# Nanobody Design Against Maturase K

The target is Maturase K from Rotaria, possibly a single domain of it.

Target sequence: MSPNSIIILLIDHFLCTRIQSQQIFREYVAKKDFFNGLKSGEFSIYDRFNRNLLFRLESRYDFLQKAELFAYPQRQIVGSIKNNFVMWLYDSDIQIFDMFYNQWIPGKITRTFPQFLFRYNIQYGNRRLFLEHLPFSFTSEIRDELAPSYVLARIRKRLSSLILPNTYDVQVYTNELPDAIYFLALSALDHNDSILGRSHQNTNGNKQ

Starting nanobody, numbered sequentially like the target: EVQLVESGGGLVQAGGSLRLSCVASGILSDDDLLAWYRQPPGNERDWVATISGDNIRYADSVKGRFTVSRDNAKNTLYLQMNSLEPEDTATYYCWDIWDNIWGQGTLVTVSS

Here is the predicted structure of the unmutated complex.
């Protein structure tokens, strides 16, 4: 087999792998509110054109202890997150109104030592997912523990977040789960970013 | 420990009205996320309504007939049920979503 034939086979394999990449089903732009002295960790979530407000995450207390997710235009509550104080850990209880079951479905988002820096565990009903920050990037991915080769959602922090309030692009690759899961996971990701500060990262990508 | 106690259930004819009460042992406020559920005989619990501050959401099957309200001074959540139908027969529960606390339920029977 000639060297040129080996190169062609490798290129063809790479292109086949890329062609098999997952389809984006929905895209969102999530914009963090400026801190107003009373509430923090609030987000407005727009369509991919940054025009129509689709969801809003609103805090109930001065520090991200409790927040509610509202769906627009009717401003209907579709999710909640309650942060539990646990020293040196992240632990939250979530509830999502699942439109398919017409029910509130419980879950949890947690991070324990030694996963502190890179990975959250997400439980939603009987589904076990994880959120993982990709090294040397502004990107985090949500995957199913039982099928970790498939990305459920990708959350990318925009470079403008270095000088402006945090803005995230959210790409969803599945119709099987409520998108509220990914927005509540974003709240957890951003909460840790605010607590750890810039000294934790080499890139100036972390704000609050 | 916070407890929730429902009352006001009973037998009512179709087309009638009842008001259910859910009294909390702790202080209720607009910050609480509360819900009404019902369990028809032999069935699973069905969501009825959710209240958070002034934001209230109803199941389609009860919209326009049921009204949720809260009296924080009395630590009480209310469910006003009008135009009752036999399909509304169930044990009605209140639920504190934040703390995952359920009441014991109050039975409503709607006769034809």
């Amino acid at each position: 087999m000639s060297p040129n034939s080996i190169i062609i086979l490798l290129i063809d394999h790479f292109l086949c792998t890329r062609i098999q990449s997952q389809q984006i089903f929905r895209e969102y732009v999530a914009k963090k509110d400026f801190f107003n002295g009373l509430k923090s960790g609030e987000f407005s979530i727009y369509d991919r054109f940054n025009r129509n407000l689709l969801f809003r995450l609103e805090s109930r207390y001065d520090f991200l202890q409790k927040a509610e997710l509202f769906a627009y235009p009717q401003r209907q509550i579709v999710g909640s997150i309650k942060n539990n104080f646990v020293m040196w850990l992240y632990d939250s209880d979530i509830q999502i109104f699942d439109m398919f079951y017409n029910q509130w479905i419980p879950g949890k988002i947690t991070r324990t030592f030694p996963q502190f820096l890179f990975r959250y565990n997400i439980q939603y009903g009987n589904r076990r997912l994880f959120l993982e920050h990709l090294p040397f990037s502004f990107t985090s991915e949500i995957r199913d523990e039982l099928a970790p080769s498939y990305v459920l959602a990708r959350i990318r922090k925009r470079l403008s977040s270095l000088i402006l309030p945090n803005t995230y692009d959210v790409q969803v690759y599945t119709n099987e789960l409520p998108d509220a899961i990914y927005f509540l996971a974003l709240s957890a990701l951003d909460h840790n970013d605010s607590i750890l500060g810039r000294s934790h990262q080499n890139t100036n990508g972390n704000k609050q | 420990e916070v407890q929730l106690v429902e009352s006001g259930g009973g037998l009512v004819q179709a087309g009638g009205s009842l008001r259910l009460s859910c009294v909390a042992s702790g202080i209720l406020s607009d910050d609480d996320l509360l819900a009404w559920y019902r369990q028809p005989p032999g069935n699973e619990r069905d969501w009825v309504a959710t209240i958070s501050g002034d934001n209230i959401r109803y199941a389609d099957s009860v919209k326009g007939r049921f009204t949720v309200s809260r009296d924080n001074a009395k630590n009480t959540l209310y469910l006003q049920m009008n135009s009752l139908e036999p399909e509304d027969t169930a044990t009605y529960y209140c639920w504190d979503i934040w703390d995952n606390i359920w009441g014991q339920g109050t039975l409503v029977t709607v006769s034809s």

All structures and effects described here are computed predictions, unverified by experiment.

## The CDR2 and CDR3 loops

The first mutant carries S52F and W98K on the binder, and its predicted affinity falls far below the starting baseline. Ser52 in CDR2 originally hydrogen-bonds to target Arg60 and Glu68, while Trp98 in CDR3 lies against target Lys66, Glu68, Ser80 and Lys82. The mutant cannot be placed reliably, so the fault could lie with either substitution or both.

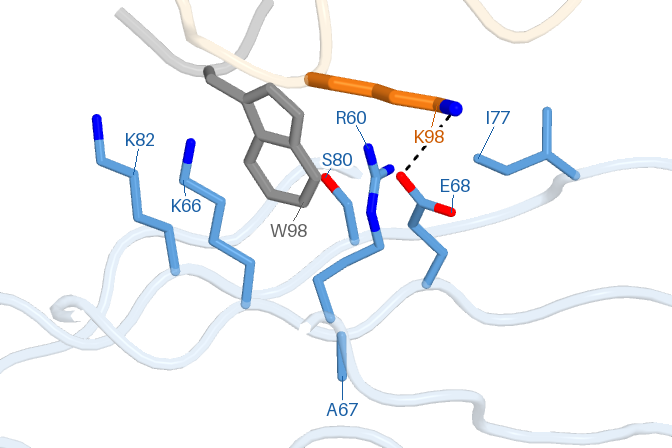
W98K, with the old side chain gray, the new one orange, and target residues including Lys66, Glu68 and Lys82 blue. Each close-up shows one of several predicted models, with close polar atoms joined by dashes; the description keeps to bonds found in a majority of the models.

The model suggests that W98S alone leaves affinity lower than before. Again, no dependable binding arrangement emerges, but serine is presumably too small to cover the surface beneath the tryptophan ring.

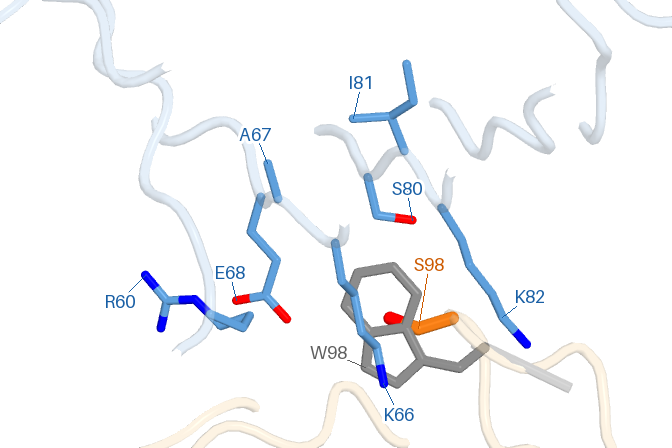
W98S beside target Lys66, Glu68, Ser80 and Lys82.

For N55Y in CDR2, the predicted binding verdict is strongly unfavorable. Asn55 rests against target Phe70 and hydrogen-bonds to the backbone of target Arg75. A bulky tyrosine may be unable to reproduce that close polar fit, although the mutant's placement is too uncertain to tell.

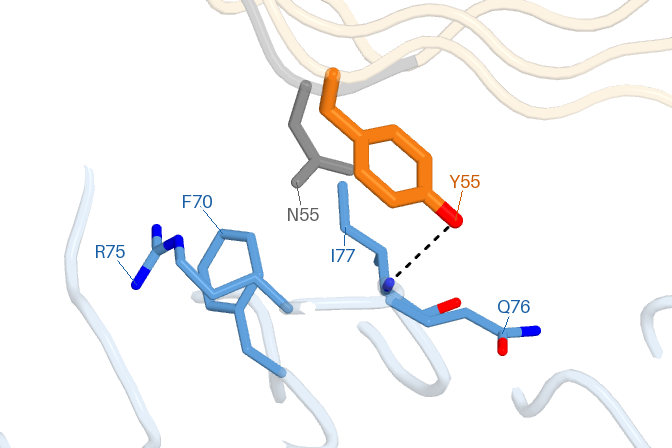
N55Y near target Phe70, Arg75, Gln76 and Ile77.

## Binder positions 31 and 57

Compared with the baseline, the D31E and R57L double mutant is predicted to bind better. In CDR1, Asp31 forms a salt bridge with target Arg60, whereas the longer Glu31 packs against it. In CDR2, Arg57 touches target Gln76, Phe97 and Met99, and Leu57 keeps only the Gln76 contact. These contacts do not readily explain the gain, and neither mutation can take sole credit. Both enter the baseline.

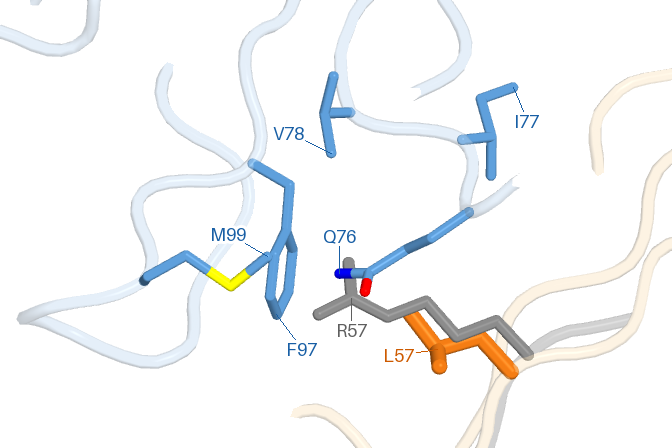
R57L with target Gln76, Phe97 and Met99.

Combining E31Y with L57W is computed to be highly detrimental. Large aromatic rings replace the side chains that meet target Arg60 and Gln76, respectively. Crowding is plausible, but there is no trustworthy complex in which to check it.

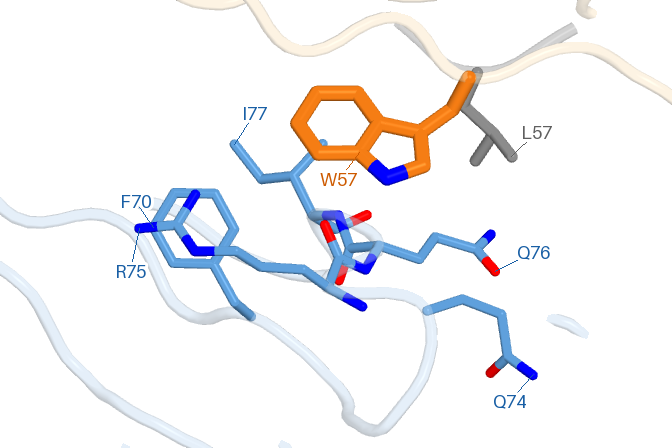
L57W near target Arg75, Gln76 and Ile77.

With L57Q on the binder, predicted affinity rises greatly. Leu57 simply leans on target Gln76. Gln57 retains that contact, adds packing against target Ile77 and hydrogen-bonds to the Ile77 backbone. The gain probably comes from an amide that reaches a backbone partner, a bond that leucine's side chain cannot make. The baseline now carries Glu31 and Gln57.

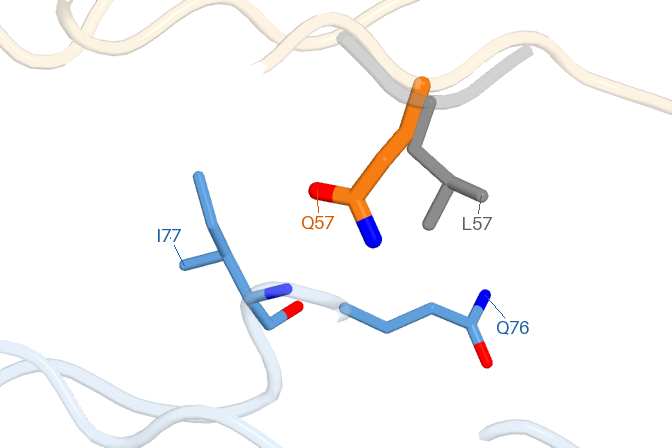
L57Q beside target Gln76 and Ile77.

## The CDR3 contact patch

The model suggests that I97S lowers affinity. In the baseline, Ile97 sits against target Gln95 and Trp104, but Ser97 only grazes Gln95. The binder also loses the hydrogen bond from Tyr37 to target Gln103 and the contact between Trp98 and target Ala67. Isoleucine's hydrophobic bulk therefore seems to help seat other parts of the interface.

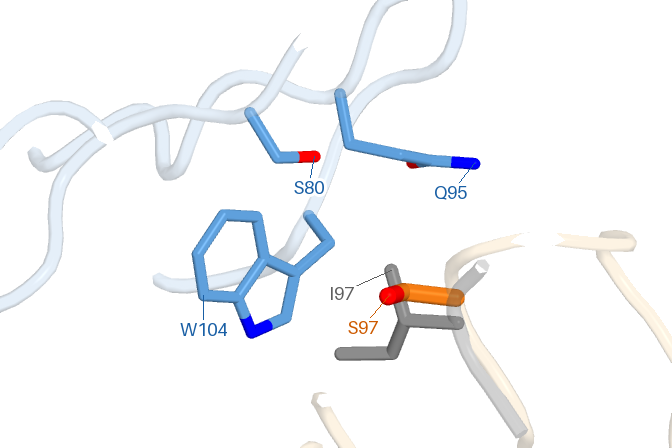
I97S with target Ser80, Gln95 and Trp104.

For Q57T together with W98S, the predicted verdict is unfavorable. The shorter Thr57 still meets target Gln76 but loses both the packing and the backbone bond at target Ile77. Trp98, which in this baseline spans target Arg60, Lys66, Ala67, Glu68, Ser80 and Lys82, gives way to a serine that scarcely reaches the surface. New salt bridges from binder Asp32 and Asp99 to target Arg60 and Lys66, respectively, apparently fail to compensate.

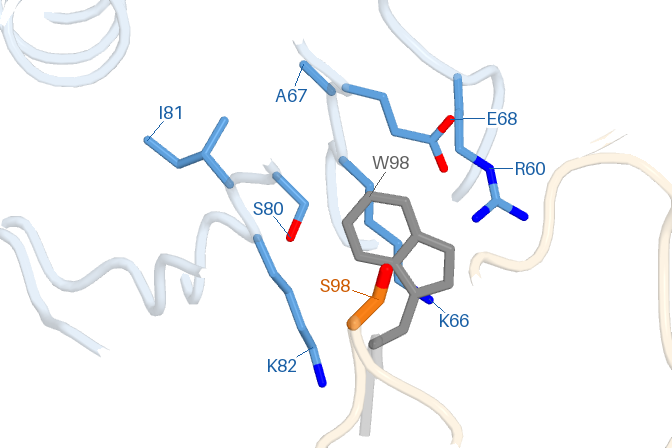
W98S amid target Arg60, Lys66, Ala67, Glu68, Ser80 and Lys82.

Set against the baseline, the D99N mutant is predicted to bind about equally well. The salt bridge from Asp99 to target Lys82 becomes a hydrogen bond, suggesting that a neutral polar partner can suffice here. In the binder's framework, Tyr37 gains packing with target Gln103 while Trp47 loses it with target Asn102. The baseline keeps Asp99.

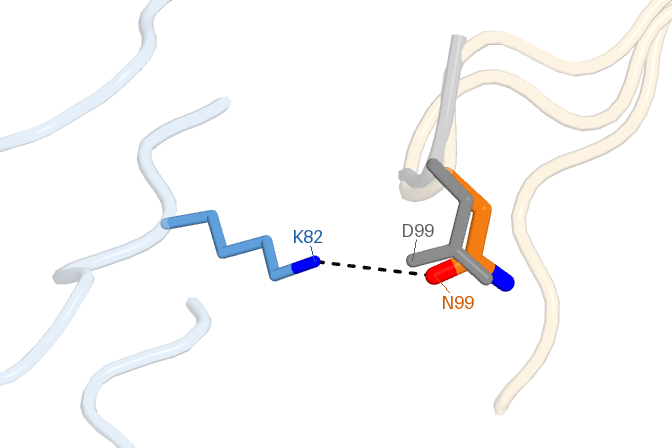
D99N beside target Lys82.

## Around target Glu68, Ile77 and Trp104

The CDR1 mutation L33T is computed to be detrimental. Leu33 makes a hydrophobic contact with target Ile77, whereas Thr33 hydrogen-bonds to target Glu68, and binder Thr50 now touches Ile77. The new interactions appear to be worth less than the original pairing of two nonpolar side chains.

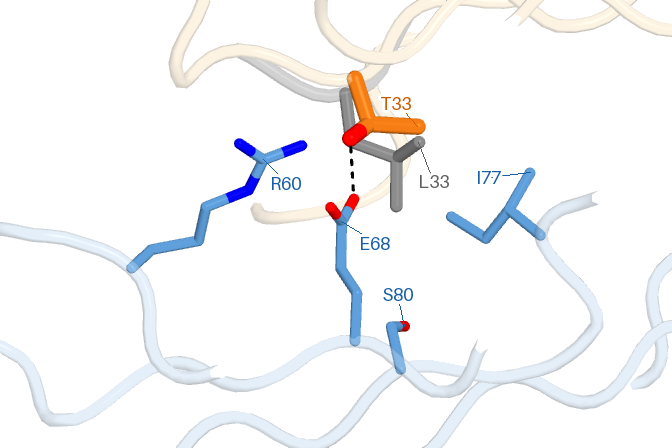
L33T with target Glu68 and Ile77.

With T50M and W98D on the binder, predicted affinity drops sharply. Methionine lacks the hydroxyl of Thr50, a CDR2 residue that hydrogen-bonds to target Trp104. Aspartate removes the broad ring of Trp98 and may put a negative charge near target Glu68. Either could be costly, but the model finds no convincing arrangement for this mutant.

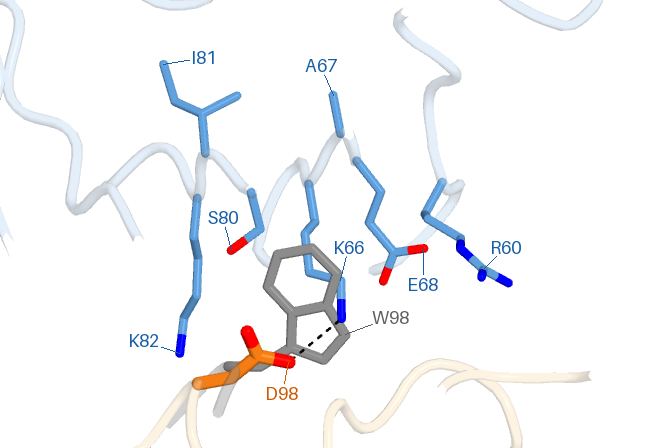
W98D near target Lys66, Glu68, Ser80 and Lys82.

The model suggests that S52P with G53V leaves affinity about where it was. Pro52 exchanges serine's hydrogen bonds to target Arg60 and Glu68 for packing against target Ile77, while Val53, like the glycine it replaces, makes only glancing contact. Nearby in CDR2, Asp54 gains a salt bridge with target Arg75, and Asn55 a hydrogen bond to the backbone of target Gln74. Gains and losses seem to cancel, and neither mutation is retained.

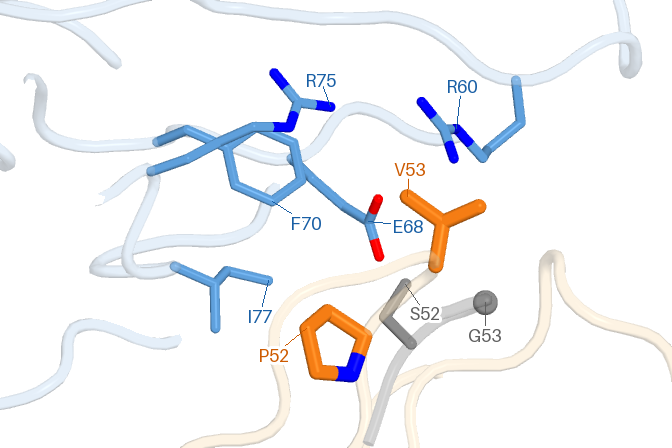
S52P and G53V with target Arg60, Glu68, Arg75 and Ile77.

For S52T with G53V, the predicted binding verdict is neutral. Thr52 rests against target Phe70 and Ile77 instead of making serine's hydrogen bonds, Val53 presses on target Arg60, and binder Asp54 again pairs with target Arg75. This stretch of CDR2 appears to have several comparable ways to fit. The baseline is unchanged.

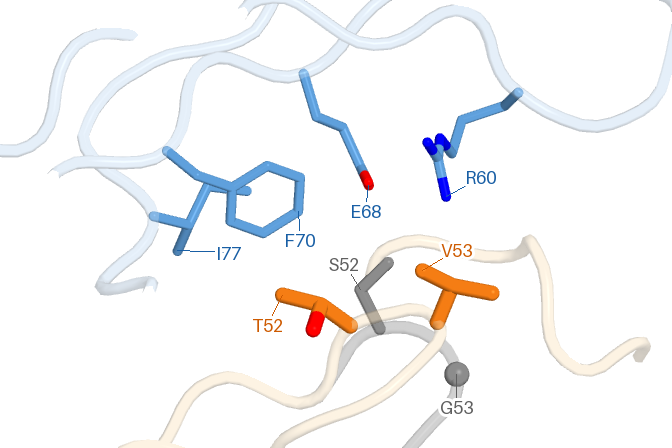
S52T and G53V with target Arg60, Glu68, Phe70 and Ile77.

Judged against the baseline, the E31D and L33R mutant is predicted to bind far worse. Asp31 keeps the salt bridge that Glu31 now makes with target Arg60, but loses the accompanying packing. Arg33 gives up leucine's contact with target Ile77, packs and forms a salt bridge with target Glu68, and hydrogen-bonds to target Ser80. Binder Ile97 and Trp98 also lose their respective contacts with target Trp104 and Ala67. As with L33T, polar bonds may be a poor exchange for leucine, though E31D could share the blame.

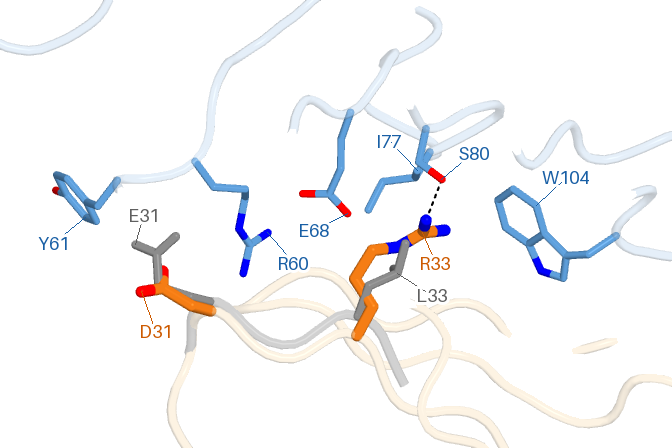
L33R and E31D with target Arg60, Glu68, Ile77 and Ser80.

Pairing T50V with D99E is computed to be severely detrimental. Valine resembles threonine in shape and still touches target Trp104, but the hydrogen bond is gone. Glu99 keeps the salt bridge to target Lys82 and adds another to target Lys66, while binder Trp98 loses its packing with Lys82 and binder Glu31 its packing with target Arg60. The cause could be the missing hydroxyl, a disturbance from the longer acid, or both.

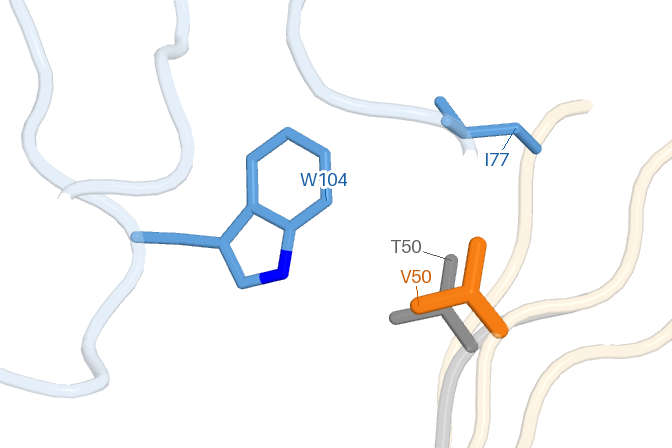
T50V beside target Ile77 and Trp104.

## The target surface at Lys66 and Ser80

With E31D and W98S on the binder, predicted affinity decreases. Asp31 remains against target Arg60 but here loses the salt bridge. Ser98 merely brushes target Lys66, Ser80 and Lys82, leaving most of tryptophan's footprint uncovered, although binder Asp99 gains a salt bridge to Lys66. The result agrees with W98S alone, so it says little about E31D.

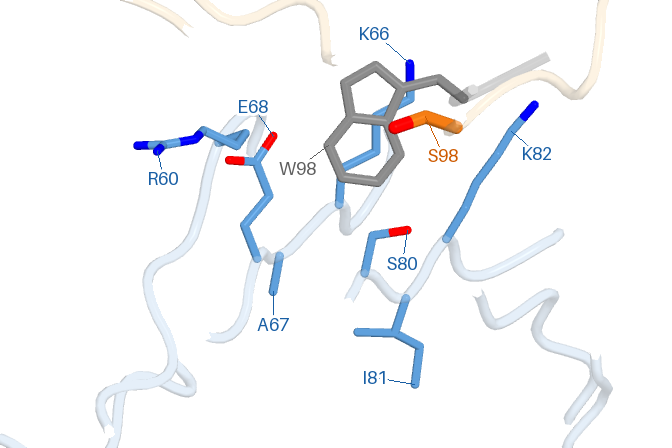
W98S with target Arg60, Lys66, Ser80 and Lys82.

The model suggests that W98L leaves affinity much lower than before. Leu98 contacts target Lys66, Ser80 and Ile81, but loses tryptophan's hold on target Arg60, Ala67, Glu68 and Lys82. Binder Asp99 again pairs with Lys66. Hydrophobicity alone seems insufficient where a broad, flat ring can lie across several long side chains. The contacts do not explain why leucine costs more than serine does in the other mutants.

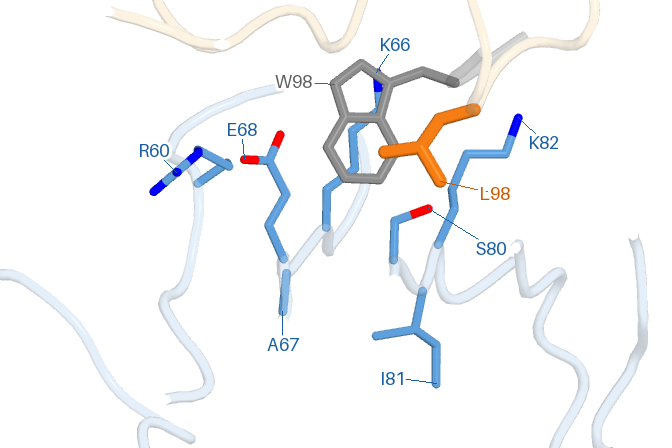
W98L near target Lys66, Glu68, Ser80, Ile81 and Lys82.

## The whole interface

The best design is the baseline established by L57Q. It differs from the start by D31E and R57Q, has a confidently modelled interface, and is predicted to bind far better.

Final sequence: EVQLVESGGGLVQAGGSLRLSCVASGILSDEDLLAWYRQPPGNERDWVATISGDNIQYADSVKGRFTVSRDNAKNTLYLQMNSLEPEDTATYYCWDIWDNIWGQGTLVTVSS

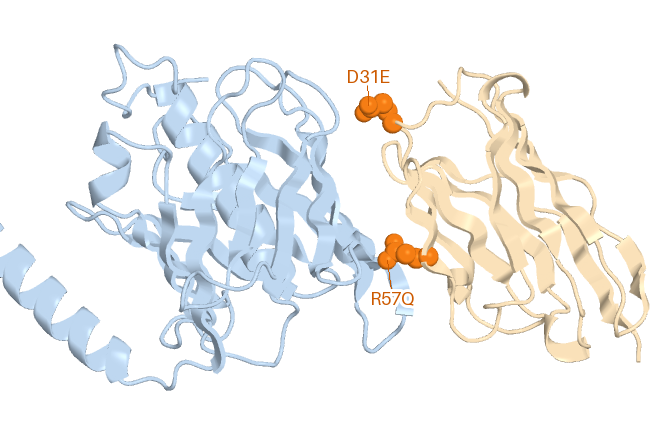
The final complex, with the target pale blue, the binder pale orange, and the D31E and R57Q side chains as orange spheres.

The predictions favor a binder that combines broad packing on the target's strands with well-placed backbone hydrogen bonds. Single mutations support an aromatic Trp98 across the target's Lys66, Glu68 and Lys82 patch, a hydrophobic Leu33 against target Ile77, and Ile97 against target Gln95 and Trp104. They also support the amides Gln57 and Asn55, which bond to the target backbone at Ile77 and Arg75, respectively.

Binder Glu31 beside target Arg60 and binder Thr50 beside target Trp104 are favored too, though only on evidence from double mutants. The binder's Tyr37, Arg45, Trp47 and Trp95 make further contacts but remain untested. Its positions 52 and 53 tolerate some paired changes, and position 99 accepts asparagine.

The predictions argue against replacing the binder's Trp98, making positions 33 or 97 polar, or putting a large ring at position 55. They also caution against trading packing for extra salt bridges, which repeatedly fail to make up the loss.